# Designing a minibinder against leucine-responsive regulatory protein

Target, leucine-responsive regulatory protein: MSTKTRALDNQDRRILRALQKNARVSNAELAEQVGMSTTACWNRTRQLESEGYIRGYVALLDQQKLGLADIVLLEVTLDRHDDDALARFGAELATLTEVLEAYLVSGDYDYLVKVAVDGTAGYERFLREKLYKIAGIRHSRSMFALRCMKSIPSVQI

Starting binder: GPDEDEVEVSFEFDFERITDTKPVYEFVFPIRVGGQTGRFRVKVTVRNPKGSLSIAFRILEKYLSRLRKVSSLEEAEAILEEFEEELERELRR

The predicted pose of the binder on its target:
């Protein structure tokens, strides 16, 4: 016996696209935008949430106004590459509030990490108090992002 | 025009632990001034690692300020030679 995952239909996609533009719309307004009855729109939206197509709703924050204007990309190589060492390092990275993204990668280094900091001083403090406190770093390379040409909070459909 | 007088400067920071005792710090400076582009490297082996990161970055900030005001890559290189000398004085102690 095999169960197929339900594919998104056109109504689902219209709901998702509308919510990506403004998730604070009322259900009545959403229903009008996507051309559905209010009852149908509410049910489909709840179904998209329960099925995990919508993982949640968040506010998008202005990093510059919060004093976190600088993005730094880090490439980290560890001393050891066994599964336990890699997993422990990743778990410690995940606890750091400065870390926006952290990826175990298949390239010349082990982790690609994106952090938000307040200038050069903020980055030095992050390295000293957080990153370099984590055991096992053999090598790291840091690059300050000069400009963000595109950043979207989720995939676009 | 104004674009010809502007300086773009940034840095990359490379940390490498060769042994338990002595990290190597490397700063790489991509610099653009007057339509010319340079990429300069400054590397120091740290003798006493305690507090060395803070010292290195404090010195870095001083020289970044000067680099933003250069009028040529030759001037930038001279400033970076001073940066390297100061790093070696402070971090090899």
């Amino acid at each position: 016996m095999s169960t197929k995952t339900r594919a998104l239909d056109n109504q689902d996609r219209r709901i998702l696209r509308a919510l990506q533009k403004n998730a604070r719309v009322s259900n009545a307004e959403l229903a009008e935008q996507v051309g559905m009855s209010t009852t149908a729109c509410w049910n489909r939206t709840r179904q998209l949430e329960s099925e995990g197509y919508i993982r949640g709703y968040v506010a998008l924050l202005d990093q510059q106004k919060l004093g976190l204007a600088d993005i730094v990309l880090l490439e980290v190589t560890l001393d050891r590459h066994d599964d336990d060492a890699l997993a422990r390092f990743g778990a410690e990275l995940a606890t750091l509030t400065e870390v926006l993204e952290a990826y175990l990668v298949s390239g010349d280094y082990d982790y690609l990490v994106k952090v938000a900091v307040d200038g050069t001083a903020g980055y030095e403090r992050f390295l000293r108090e957080k990153l370099y406190k984590i055991a096992g770093i053999r090598h790291s390379r840091s690059m300050f992002a000069l400009r963000c040409m595109k950043s979207i909070p989720s995939v676009q459909i | 025009g104004p674009d010809e007088d502007e300086v773009e400067v940034s840095f990359e920071f490379d940390f490498e632990r060769i042994t338990d005792t002595k990290p190597v710090y490397e700063f790489v400076f991509p610099i653009r001034v007057g339509g010319q582009t340079g990429r300069f490297r400054v590397k120091v082996t740290v003798r006493n690692p305690k507090g060395s990161l803070s010292i290195a970055f404090r010195i870095l900030e001083k020289y970044l300020s000067r680099l933003r005001k250069v009028s040529s890559l030759e001037e930038a290189e001279a400033i970076l030679e001073e940066f390297e000398e100061e790093l070696e004085r402070e971090l090899r102690r």

All structures and outcomes here were computed, and none was measured in an experiment.

## The binder's helix and first strand

The first design combined S54T and F57W in the binder's helix. Ser54 had hydrogen-bonded to the target's Glu124 and Arg128, while Phe57 had rested against its Tyr123, Glu124 and Leu127. Predicted binding improved, and this became the template, the best design so far and the basis for further substitutions. Thr54 kept both partners. Trp57 added packing against target Thr120 and a hydrogen bond to its backbone. The larger ring and its NH donor may explain the gain, although neither substitution was tested alone.

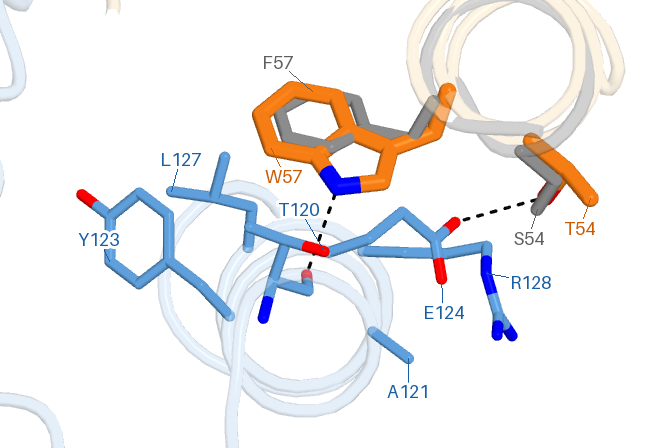
F57W and S54T beside target Thr120, Tyr123, Glu124, Leu127 and Arg128, with old side chains gray, new ones orange and target residues blue. The close-ups each come from a single predicted structure, whose polar contacts are dashed; the text goes by what most predictions agree on, which may be fewer bonds.

E8D and F13S came next. Glu8, in a loop, had no lasting target contact, whereas Phe13, on the first strand, touched the target's Leu127 and Tyr132 and paired with the backbone of its Ser142. The change was predicted to destabilize the complex greatly. The binder could not be placed reliably, probably because serine could not cover the hydrophobic patch beneath the ring.

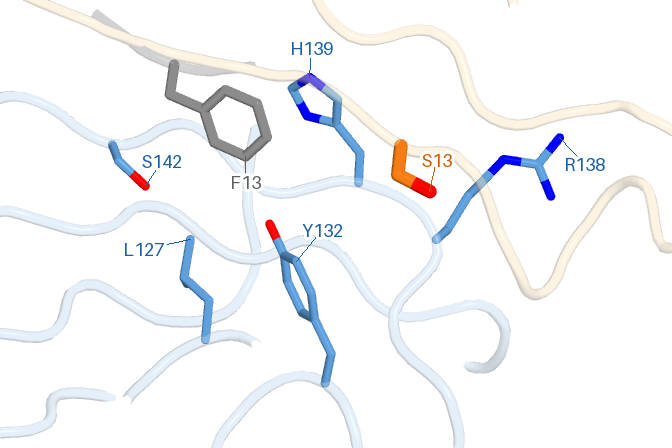
F13S, overlaid on the template's pose, near target Leu127, Tyr132 and Ser142.

R39E reversed a third-strand charge near the target's Arg141, and L53D replaced a helix leucine nestled among its Glu124, Leu127, Arg128 and Tyr132. Predicted binding fell sharply. No dependable arrangement emerged, and burying a carboxylate beside target Glu124 plausibly outweighed any relief of repulsion between the arginines.

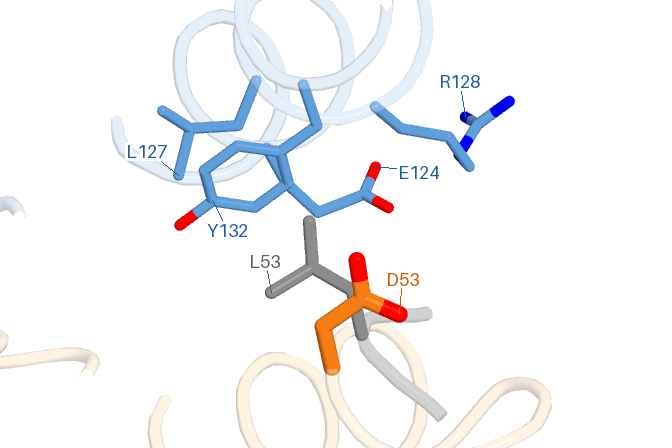
L53D among target Glu124, Leu127, Arg128 and Tyr132.

F13D and L53S altered two binder residues that shared the target's Leu127 and Tyr132. Strong destabilization was predicted. The binding mode was again uncertain, as might be expected when short polar groups replace a hydrophobic cluster.

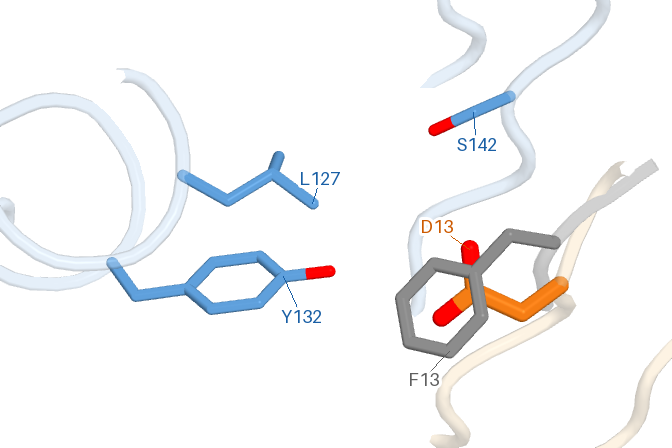
F13D, overlaid on the template's pose, beside target Leu127, Tyr132 and Ser142.

Another design joined F15H to L53H. Phe15 had lain against target Tyr132 and Ile137, sharing the tyrosine with binder Leu53. Predicted binding was much reduced. His15 hydrogen-bonded to that tyrosine but lost target Ile137, His53 lost target Arg128, and binder Trp57 gave up its hydrogen bond. Polar imidazole rings may have fitted this patch poorly.

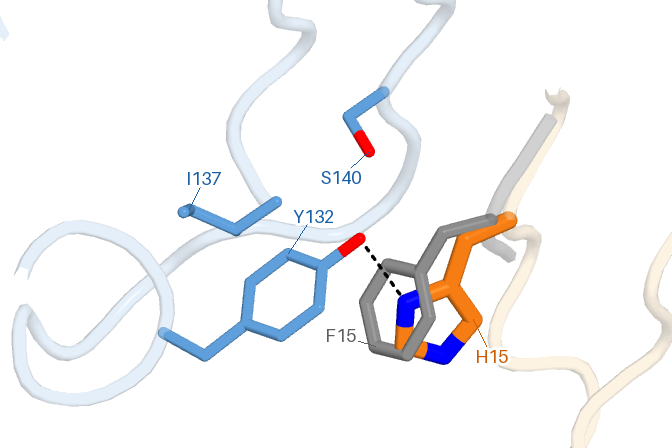
F15H beside target Tyr132, Ile137 and Ser140.

L53F and T54Q changed helix neighbors that both met the target's Glu124 and Arg128, one by packing and the other by hydrogen bonding. The modelled complex was far less stable. Phe53 retained leucine's partners, but Gln54 merely leaned on target Arg128, and the strand lost contacts with target Tyr132 and Ile137 despite gains elsewhere. Missing hydrogen bonds, or a bulky ring shifting the binder, could account for this.

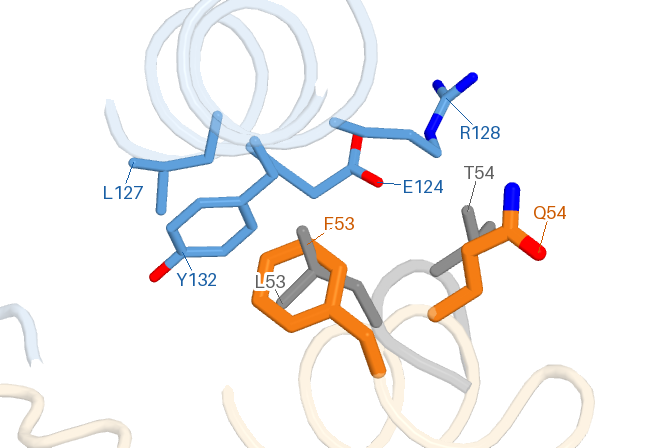
L53F and T54Q near target Glu124, Leu127, Arg128 and Tyr132.

## The paired strands and their surroundings

D14N and F15R lay side by side on the first strand, where Asp14 had hydrogen-bonded to target His139 and Phe15 had covered target Tyr132 and Ile137. Together they were predicted to stabilize the complex, and both entered the template. Asn14 lay against target Arg141, while Arg15 kept target Tyr132 and the backbone pairing with Ser140. Binder Arg17 also gained a salt bridge to target Asp79. That bridge may have helped, as may arginine's ability to lie along an aromatic ring.

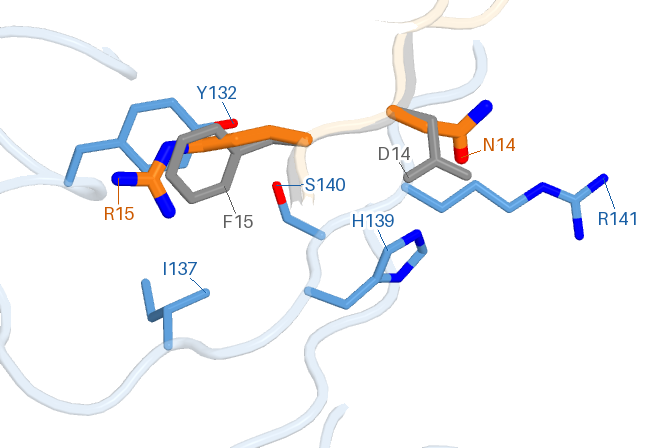
F15R and D14N near target Tyr132, Ile137, His139, Ser140 and Arg141.

F13Y and L53M revisited two residues that converged on target Leu127. Predicted binding dropped steeply. Tyr13 preserved its predecessor's contacts, but Met53 lost target Glu124, and binder Glu16 lost a salt bridge to target Arg138. These modest differences did not fully explain so large an effect.

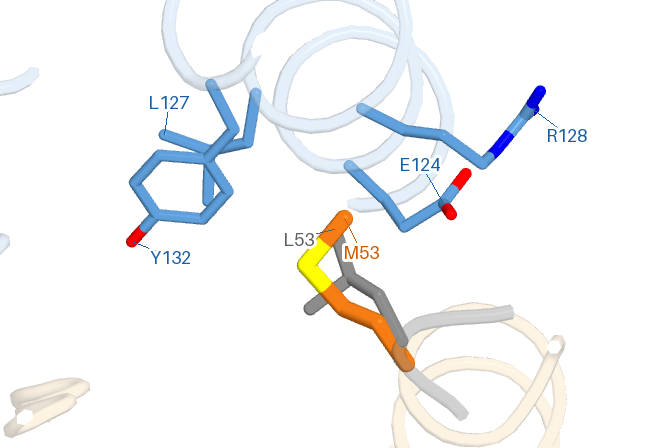
L53M among target Glu124, Leu127, Arg128 and Tyr132.

S10R and R17Y followed. Ser10, in a loop, had only grazed target Leu146, while Arg17 had bridged to the target's Asp79 and bonded to the backbones of its Ile137 and Arg138. Predicted binding was reduced. Arg10 settled against that leucine, but Tyr17 kept only the backbone pairing with target Arg138, suggesting that the lost polar contacts mattered more.

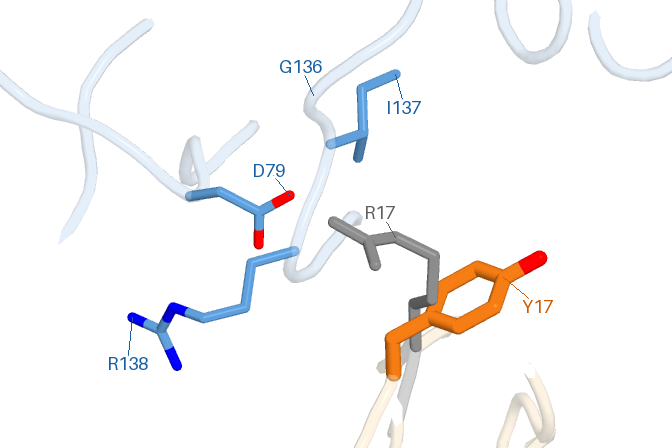
R17Y near target Asp79, Ile137 and Arg138.

V24I and T37R, on the second and third strands, replaced residues with no persistent target contact. Predicted binding was essentially unchanged, and the template was retained. Neither new side chain engaged the target, which probably explains the tolerance.

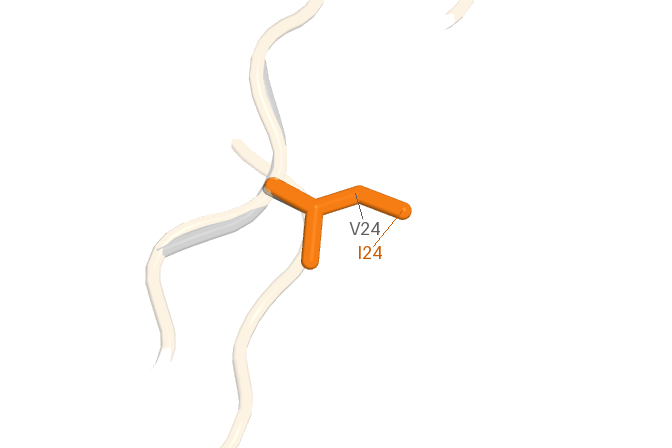
V24I, with no target residue near enough to draw.

## Around the target's Thr120 and Phe144

F11K was paired with F13M. Phe11, in the loop before the first strand, had touched target Thr120 and Phe144, and Phe13 had touched target Leu127. The prediction was a severe loss of stability. No trustworthy placement remained, perhaps because two flexible chains, one charged, could not reproduce the packing of two rings.

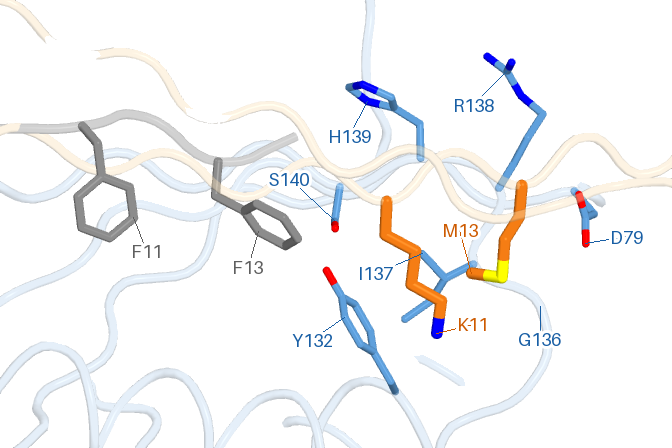
F11K and F13M, overlaid on the template's pose, with target Asp79, Tyr132 and Gly136 through Ser140.

T54G and W57H replaced the threonine bonded to target Glu124 and Arg128 and the tryptophan that stretched from target Thr120 to Leu127. Computed binding weakened greatly. Gly54 offered only a backbone hydrogen bond to target Glu124, and His57 reached only target Tyr123 and Glu124. The smaller residues probably left this surface underfilled, and glycine may also have loosened the helix.

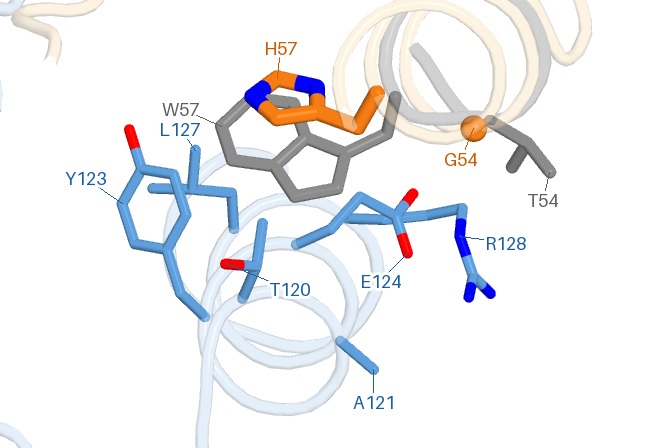
W57H and T54G near target Thr120, Tyr123, Glu124, Leu127 and Arg128.

F11M and E16W altered the ring on target Thr120 and Phe144 and the glutamate that met target Arg138 and His139. Predicted stability stayed about level, so neither was carried forward. Met11 lost target Thr120 but kept Phe144 and gained a backbone hydrogen bond to it. Trp16 retained target His139 without the salt bridge to Arg138. Gains and losses apparently balanced.

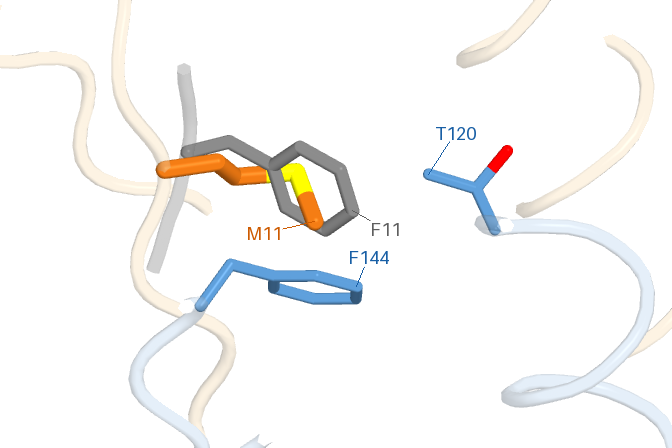
F11M beside target Thr120 and Phe144.

F11W and R17L changed opposite ends of the strand contact, one at target Thr120 and Phe144, the other at target Asp79, Ile137 and Arg138. This design was predicted to destabilize the complex substantially. Its bound geometry was unresolved. Leucine could not form arginine's salt bridge, and tryptophan may have been too bulky, but their effects could not be separated.

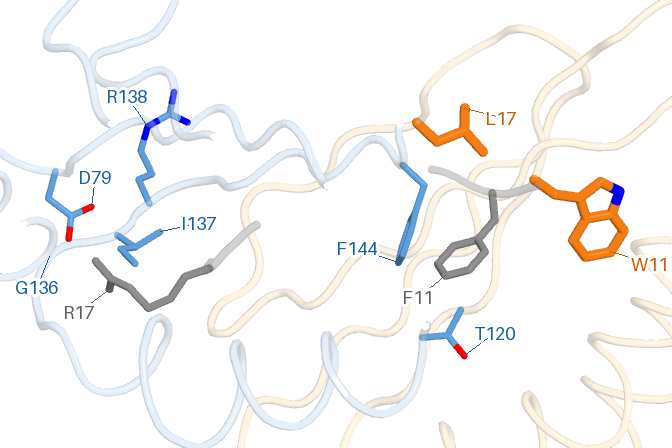
R17L and F11W, overlaid on the template's pose, with target Asp79, Thr120, Arg138 and Phe144.

## The periphery and the strand's center

T21E and P23L affected a loop and the second strand, where neither original residue regularly touched the target. Predicted binding improved, making this the template. The new residues also made no stable target contact, but binder Asn14 gained a hydrogen bond to target His139. An indirect adjustment of the fold was possible, though the contacts did not establish a cause.

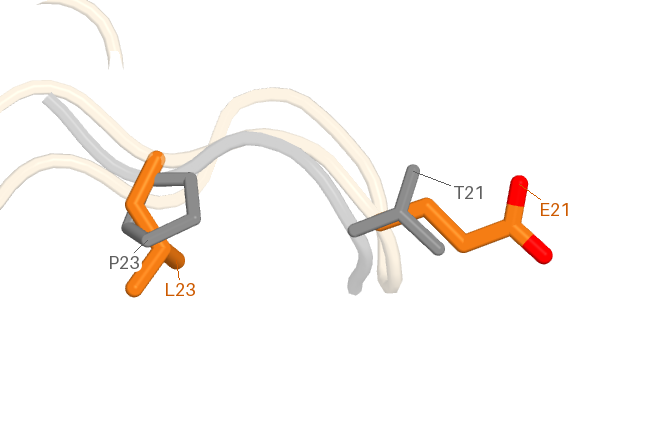
T21E and P23L, with no target residue near enough to draw.

E12Y and R15M replaced a glutamate salt-bridged to target Arg141 and the arginine lying on target Tyr132. The pair was predicted to destabilize the complex. Tyr12 touched target Arg141 and Met143 without the bridge, and Met15 kept arginine's contacts. Elsewhere, Asn14 lost its bond to target His139 and Trp57 lost target Leu127. Extra packing seemingly failed to repay these losses.

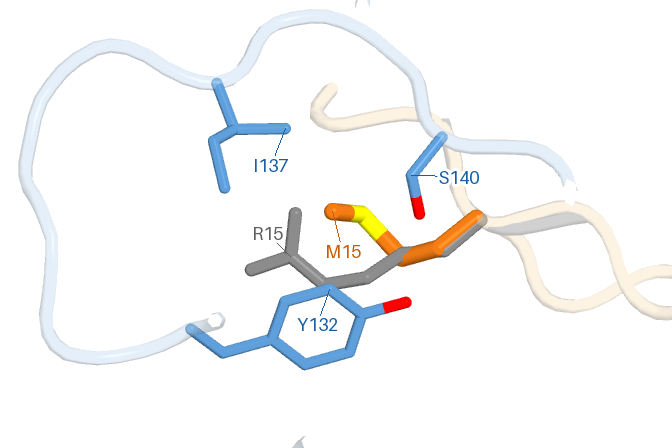
R15M beside target Tyr132, Ile137 and Ser140.

## What this target wants from a binder

The best design carried D14N, F15R, T21E, P23L, S54T and F57W. Its interface was modelled confidently, and its predicted binding was far better than at the start.

Final binder: GPDEDEVEVSFEFNRERITDEKLVYEFVFPIRVGGQTGRFRVKVTVRNPKGSLTIAWRILEKYLSRLRKVSSLEEAEAILEEFEEELERELRR

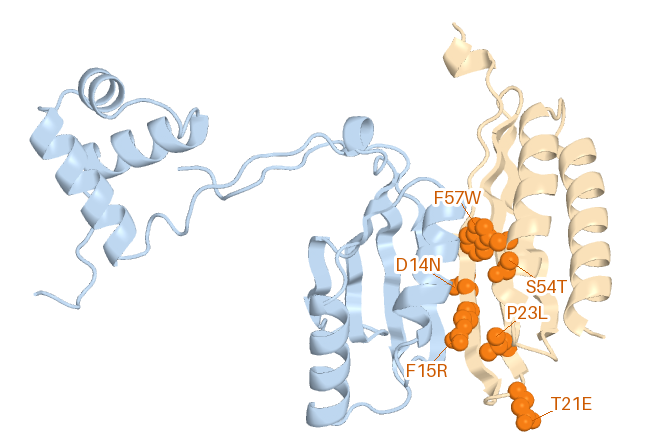
The final complex, with the target pale blue, the binder pale orange and side chains that differ from the start as orange spheres.

The predictions favored a binder strand paired through positions 13, 15 and 17 with the backbones of target Ser142, Ser140 and Arg138, beside a hydrophobic cluster of Phe13, Leu53 and Trp57 around target Leu127. Every design that replaced Phe13 or Leu53, even conservatively, had much weaker predicted binding. The helix did best with a large ring able to donate a hydrogen bond at 57 and a small hydroxyl side chain at 54.

Around this cluster, the predictions favored Glu12 opposite target Arg141, Arg17 opposite target Asp79, and Asn14 with Arg15 over target His139 and Tyr132. Position 11 accepted phenylalanine or methionine, and Glu21 with Leu23 appeared to help indirectly. They disfavored polar replacements in the cluster, smaller residues at 54 and 57, lysine or tryptophan at 11, and removal of the charges at 12 and 17. Because substitutions always came in pairs, each preference at a single position remained an inference.